# Side-chain swaps in a minibinder against a Flavobacteriaceae response regulator

The binder covers a largely helical patch near the C-terminus of a Flavobacteriaceae response regulator, along with neighbouring loops and the target's N-terminus. It is a 94-residue minibinder that faces this surface with helices 2 and 4. All structures and binding outcomes here are computed, not measured.

Target sequence: MKMEKLKILLVDDDEDDRQFFADALDSLDMNTELVQLTDGEACLEYMNLYKNDGPNLLFLDLNMPIMNGFQCLERIRQQAEFNDVTIAIYSTSGAEKDIDETFNKGANIYLKKPASFQDLKNSLRQVIKTNWTYQKNDFSKENFLLKV

Starting binder: MTPEEIVEKALRTLKEDHPDVSSLVIFDLEILKIAVQKMEAHEDERLIPGSPYAKFDLLIRPTLKDIEDSVPDEPKDTQRVIRQFIKDFREALQ

Predicted complex (target, then binder):
């Protein structure tokens, strides 16, 4: 059986964080395609352009210029055609307020940006496996914050 | 024992008796538990390509490999429990 390529969108304004993420993802030896964008407005533009062939999984930074991650998340979840996209928050913030707000706005997973390459690889494996196995009902507050 | 029962036993043993086990092993065991549960629920489709059964079956081997690759990083007594799990689980999947 052929596995369909997993389309991943990373939205993060920090070039070093984007490269770190890309390198970790490549090291996983998984059939993936990565699209990198730098802000929430670019994210919305991309998703609207590719409504019928959009990403399976979105990693979304919170602290971005122009349109931040909270605004972007809200805008995405207001559009029913994107309800099935798994959204993983990818942020340096560990603040409970940010975690609670993004959960309430419809994010599926909260990933605090790992400090090490190995921790990032492990986190990406977990998110991808969750995206593969979890149906909508499987996401809950209890499994929202990814523990590494 | 069924594959699900084997995973549940390993989870129980590790959580109760080996609290220093890495969260990654526990996570992967939970993934295997979900995968075998979903395969059981779709057993009538096991010969149908592209079915839910087939999709969850594809996750089994890579996840087992991830658990097996993590073993050297675990405490010695914990390594023994994980290795026994891997052996039993593979045998049950035959």
């Amino acid at each position: 059986m052929k596995m369909e390529k997993l389309k991943i969108l990373l939205v993060d304004d920090d070039e070093d964080d984007r490269q770190f993420f890309a390198d970790a993802l490549d090291s996983l030896d998984m059939n993936t395609e990565l699209v990198q964008l730098t802000d929430g407005e670019a994210c919305l533009e991309y998703m609207n352009l590719y409504k019928n062939d959009g990403p399976n999984l979105l990693f979304l930074d919170l602290n971005m210029p122009i349109m931040n991650g909270f605004q972007c998340l809200e805008r995405i979840r207001q559009q029913a055609e994107f309800n099935d996209v798994t959204i993983a928050i990818y942020s340096t913030s560990g603040a409970e307020k940010d975690i609670d707000e993004t959960f309430n706005k419809g994010a599926n997973i909260y990933l605090k940006k790992p400090a090490s390459f190995q921790d990032l690889k492990n986190s990406l494996r977990q998110v991808i496996k969750t995206n593969w196995t979890y149906q909508k009902n499987d996401f809950s507050k209890e499994n929202f914050l990814l523990k590494v | 024992m069924t594959p699900e029962e084997i995973v549940e036993k390993a989870l129980r043993t590790l959580k109760e008796d080996h609290p220093d086990v890495s969260s990654l092993v526990i996570f992967d065991l939970e993934i295997l538990k979900i995968a075998v549960q979903k395969m059981e629920a779709h057993e009538d489709e096991r010969l149908i390509p592209g079915s839910p059964y087939a999709k969850f079956d594809l996750l089994i081997r890579p996840t087992l490999k991830d658990i097996e690759d993590s073993v050297p990083d675990e405490p010695k007594d914990t390594q023994r429990v994980i290795r026994q799990f891997i052996k039993d689980f593979r045998e049950a999947l035959q």

Swaps always refer to the binder, and each round modifies the running best, initially the starting design.

## Round 1: D28L/I31G

With D28L/I31G, the binder is predicted to bind far less tightly. On helix 2, D28 forms a salt bridge with target K129, and I31 rests against K129 and T133. The variant has no reliable placement, plausibly because it loses both the charge and the hydrophobic bulk.

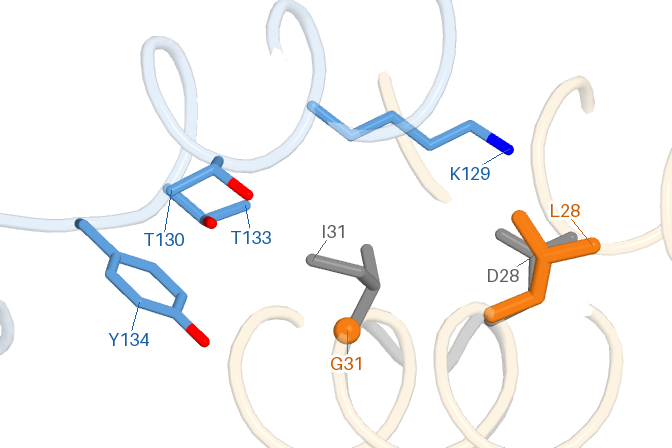
D28L/I31G on the earlier pose near target K129 and T133, with old side chains gray, new ones orange and target residues blue. These views use one predicted model apiece and draw its polar contacts as dashes; the text counts only contacts that most of the models share.

## Round 2: T63L

T63L plainly increases predicted affinity and becomes the running best. On helix 4, threonine only grazes target K129, whereas leucine lies against it, probably covering the lysine's hydrocarbon stem. Binder L59 also gains contact with target M3.

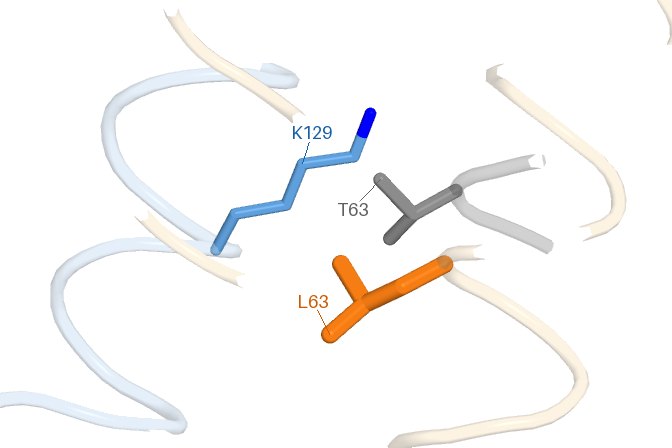
T63L beside target K129.

## Round 3: F27T/D66W

The model suggests that F27T/D66W plainly loosens binding. F27, on helix 2, leans on target Q126 and K129; threonine keeps no steady contact. On helix 4, W66 trades aspartate's salt bridge with K129 for a hydrogen bond to the target L28 backbone and packing against L28, M30, R125 and K129. The pose shifts, so these contacts are not simple additions.

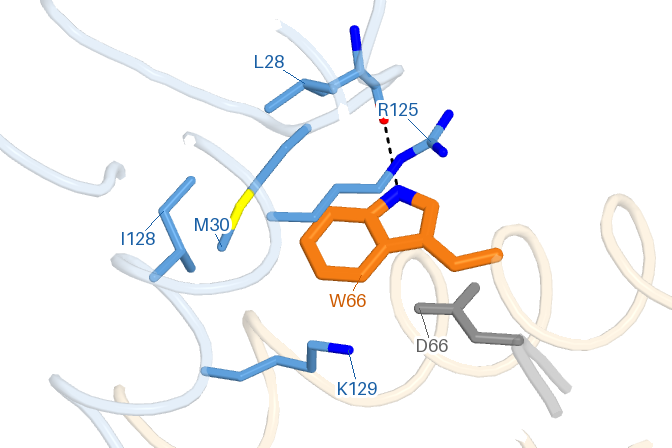
D66W among target L28, M30, R125 and K129.

## Round 4: A35G/D66E

With A35G/D66E, the binder is expected to bind far less tightly. G35 loses alanine's faint touch on target T133, while E66 forms salt bridges with R125 as well as K129. These contacts do not explain the drop, though glycine may destabilize helix 2.

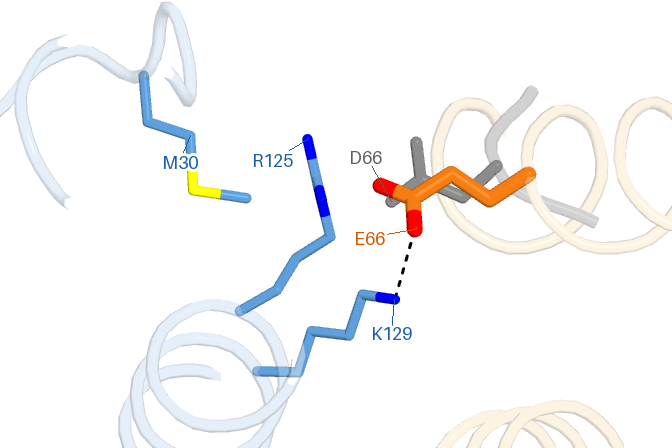
D66E near target R125 and K129.

## Round 5: L63D

L63D sharply decreases computed affinity. Leucine's contact with target K129 gives way to an uncertain pose. Although aspartate complements lysine's charge, this position seems to need nonpolar surface.

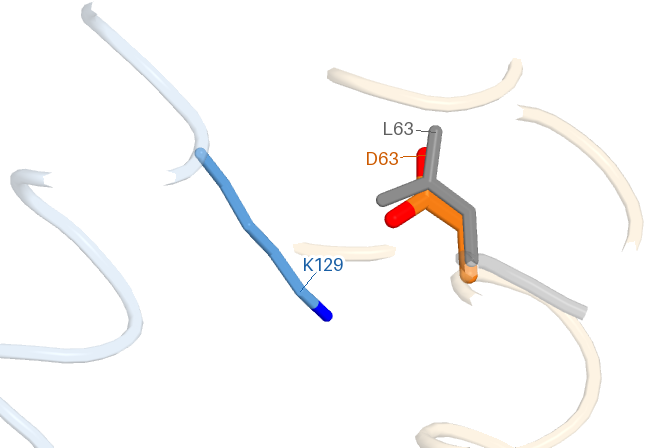
L63D beside target K129.

## Round 6: V7I/L24D

The modelled complex indicates that V7I/L24D greatly loosens binding. V7, on helix 1, has no steady target contact, while L24, on helix 2, sits against target N122. The variant cannot be placed reliably. Charge at position 24 is the likelier cause, but it is not tested alone here.

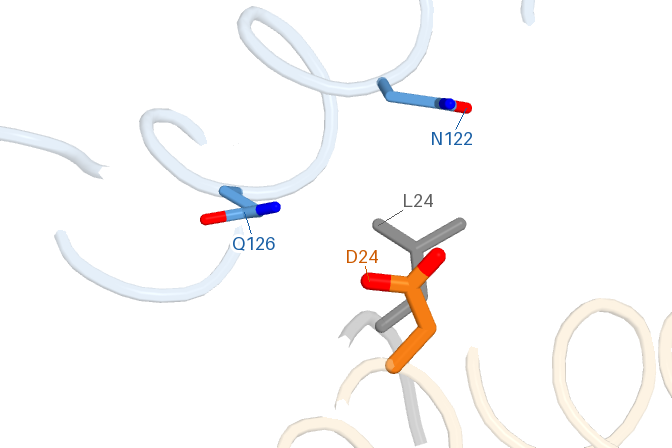
L24D near target N122 and Q126.

## Round 7: P62F

With P62F, the binder is predicted to bind plainly more tightly, and the swap is kept. Proline only brushes target M3, whereas phenylalanine meets M30 and W132, hydrophobic partners suited to a ring. Removing proline may also relax helix 4. Binder L59 gains target T133, while binder I31 loses K129.

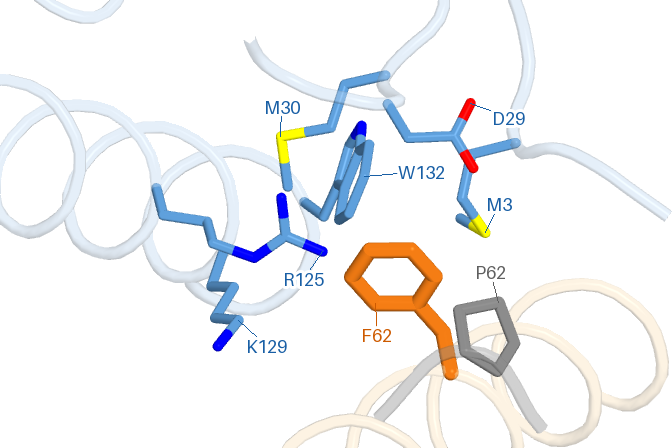
P62F near target M3, M30 and W132.

## Round 8: F27N/K55Q

F27N/K55Q lowers predicted affinity by a large margin, leaving no dependable pose. F27 lies against target Q126 and K129, while K55, on helix 4, only skims M3 and W132. Losing the ring probably matters more, although the effects are not separated.

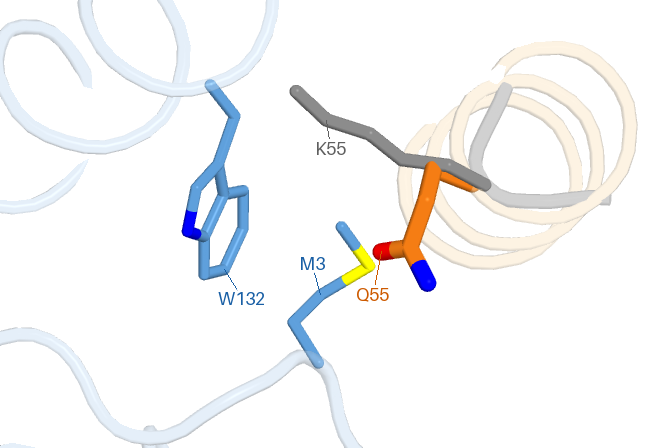
K55Q on the earlier pose near target M3 and W132.

## Round 9: K38Q

The model suggests that K38Q greatly loosens binding. K38, on helix 2, touches and hydrogen-bonds to target Q135 and forms a salt bridge with D138. Glutamine can hydrogen-bond but is shorter and neutral, and the pose becomes uncertain, implicating lysine's charge or reach.

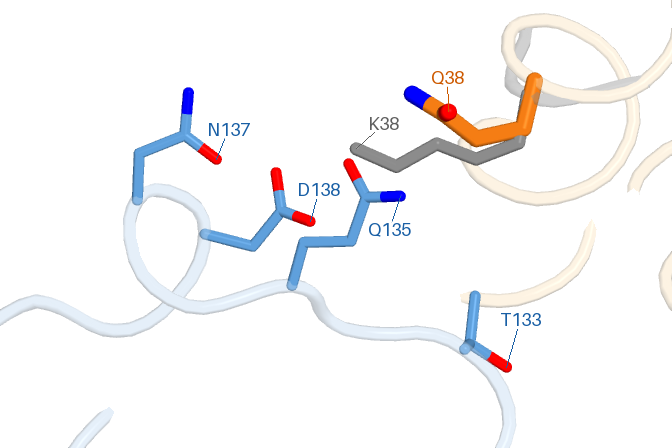
K38Q on the earlier pose near target Q135 and D138.

## Round 10: L24M/I34T

With L24M/I34T, the binder is expected to bind much less tightly. On helix 2, L24 contacts target N122, and I34 covers T133 and Y134. Methionine is more flexible and threonine smaller and more polar, so either could account for the variant's unreliable placement.

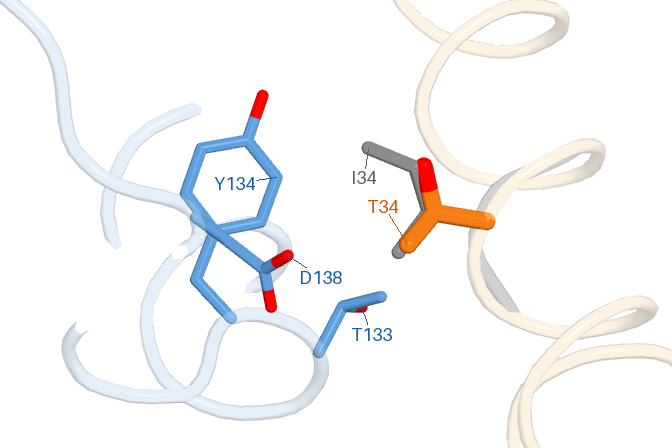
I34T on the earlier pose near target T133 and Y134.

## Round 11: K55H/F62A

K55H/F62A roughly matches the running best in predicted affinity and is not kept. A62 loses the ring's contacts with target M30 and W132, while H55 turns a faint touch into packing against M3 and a hydrogen bond to the W132 backbone. Binder Y53 engages target Q135 as K38 stops packing there. Gains may offset losses, or removing proline may explain much of round 7.

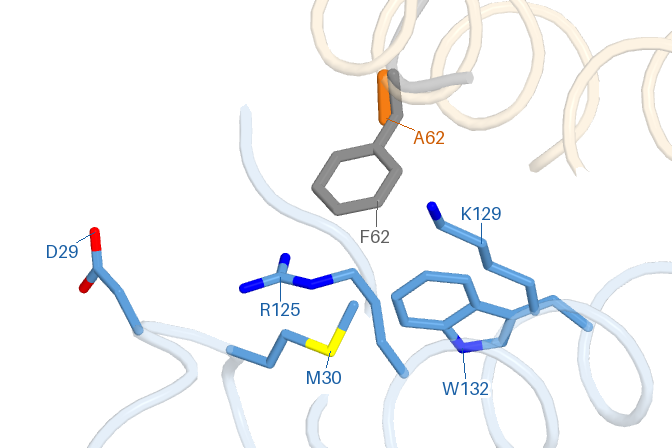
F62A near target M30 and W132.

## Round 12: F27L/L59Y

The modelled complex indicates that F27L/L59Y greatly loosens binding, with no trustworthy pose. F27 contacts target Q126 and K129, and L59, on helix 4, contacts W132 and T133. Leucine may underfill the first site, or tyrosine may crowd the second.

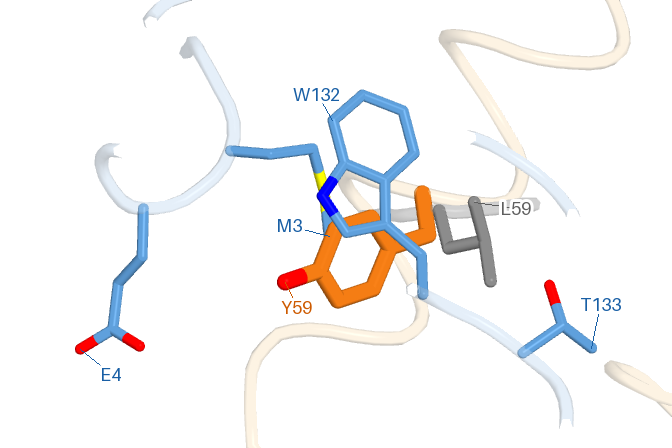
L59Y on the earlier pose near target W132 and T133.

## Round 13: D28E/I31V

With D28E/I31V, the binder is predicted to bind far less tightly. D28 pairs with target K129, and I31 now rests on T133 and Y134. Both swaps preserve chemistry, yet the pose becomes uncertain, suggesting that side-chain length matters at one or both positions.

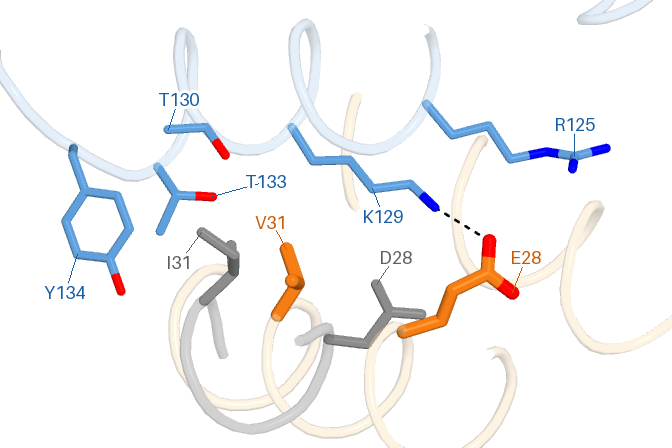
D28E/I31V near target K129, T133 and Y134.

## Round 14: I31V/A35L

I31V/A35L sharply decreases computed affinity and leaves the binder's position unresolved. Valine shortens the side chain facing target T133 and Y134, while leucine adds bulk where A35 just reaches T133. Sharing I31V with round 13 casts suspicion on valine without isolating it.

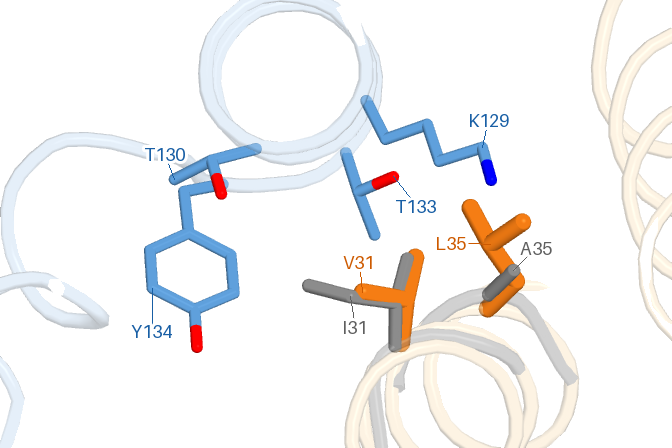
I31V/A35L on the earlier pose near target T133 and Y134.

## Round 15: L24E

The model suggests that L24E greatly loosens binding. Leucine lies against target N122, whereas the glutamate variant has no reliable placement. Together with the aspartate and methionine variants, this suggests that leucine's nonpolar, branched shape suits the site.

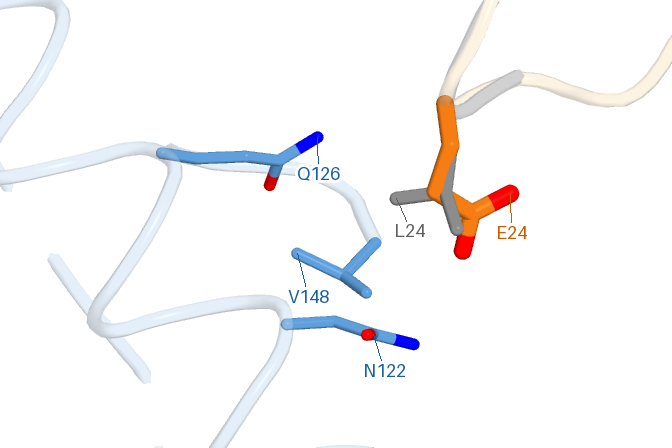
L24E on the earlier pose near target N122 and Q126.

## Round 16: L58S/F89L

With L58S/F89L, the binder is predicted to bind plainly more tightly, and both swaps carry forward. On helix 4, leucine's packing against target M1 and M3 shrinks to serine's light touch on M1. Position 89, on helix 5, makes no steady target contact either way. Binder I31 gains target T130, hinting at subtle reseating, but neither swap can be credited alone.

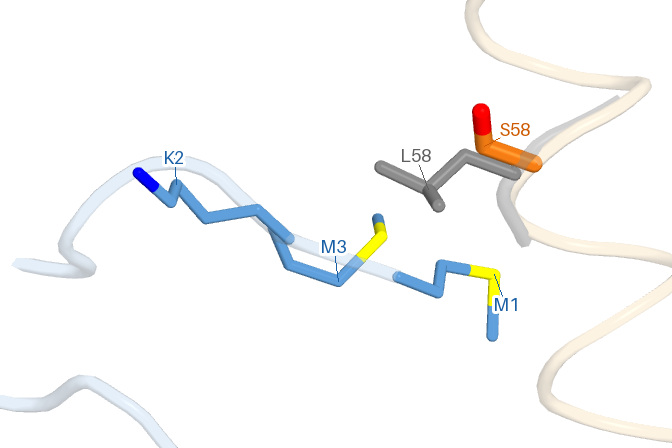
L58S near target M1 and M3.

## Round 17: E43A/L59I

E43A/L59I plainly increases predicted affinity and becomes the running best. Neither residue at position 43, on helix 3, steadily contacts the target. I59 retains target M3 and W132 but gives up T133, which binder F56 picks up. Binder K55 gains a hydrogen bond to the W132 backbone, and F62 reaches target R125. Helix 4 may fit better, though the swaps are not separated.

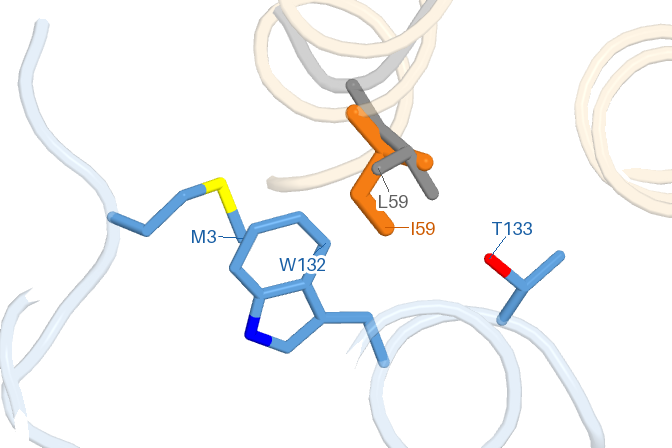
L59I near target M3, W132 and T133.

## Round 18: F62Y

The modelled complex indicates that F62Y leaves binding about unchanged, and it is not kept. Tyrosine retains target M30 and W132 but exchanges R125 and K129 for M1. The added hydroxyl appears to bring no net benefit.

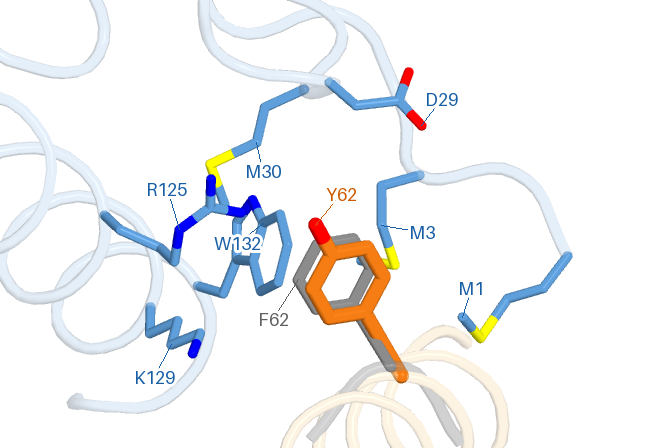
F62Y near target M1, M30, R125, K129 and W132.

## The final design

The overall best comes from round 17 and carries E43A/L58S/L59I/P62F/T63L/F89L. Its interface is confidently modelled, and its predicted binding is far stronger than the starting design's.

Final binder: MTPEEIVEKALRTLKEDHPDVSSLVIFDLEILKIAVQKMEAHADERLIPGSPYAKFDSIIRFLLKDIEDSVPDEPKDTQRVIRQFIKDLREALQ

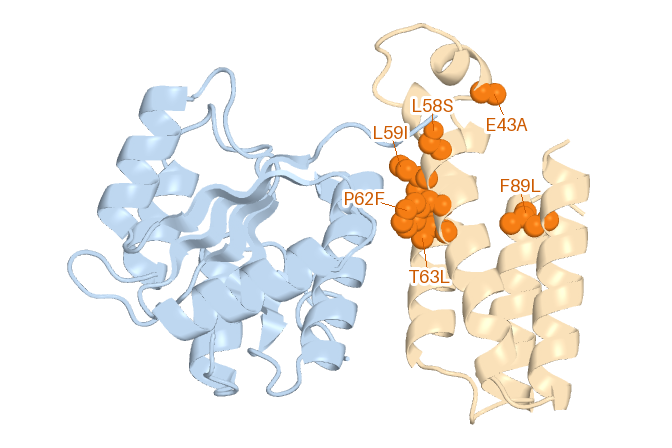
The final complex, with the target pale blue, the binder pale orange and side chains that differ from the start as orange spheres.

## What the target wants

The predictions favor surrounding target K129 with both charge and grease: binder D28 and D66 supply salt bridges, D66 also pairing with R125, while I31 and L63 provide nonpolar cover.

On helix 2, they favor the original residues: L24 against target N122, aromatic F27 against Q126 and L146, I31 and I34 over T133 and Y134, and positively charged K38 reaching Q135 and D138.

On helix 4, they favor hydrophobic I59 and F62 around target W132, with F56 against T133. Position 62 also accepts tyrosine, or alanine alongside K55H. Binder Y53 hydrogen-bonds to target Q135, while K55 and the small, polar S58 hydrogen-bond to the backbones of W132 and M1, respectively.

The predictions disfavor acidic residues at binder positions 24 and 63, and neutral glutamine at 38. With less certainty, because those swaps come in pairs, they also argue against shrinking F27, I31 or I34, replacing D28, A35 or D66, and placing tyrosine at 59.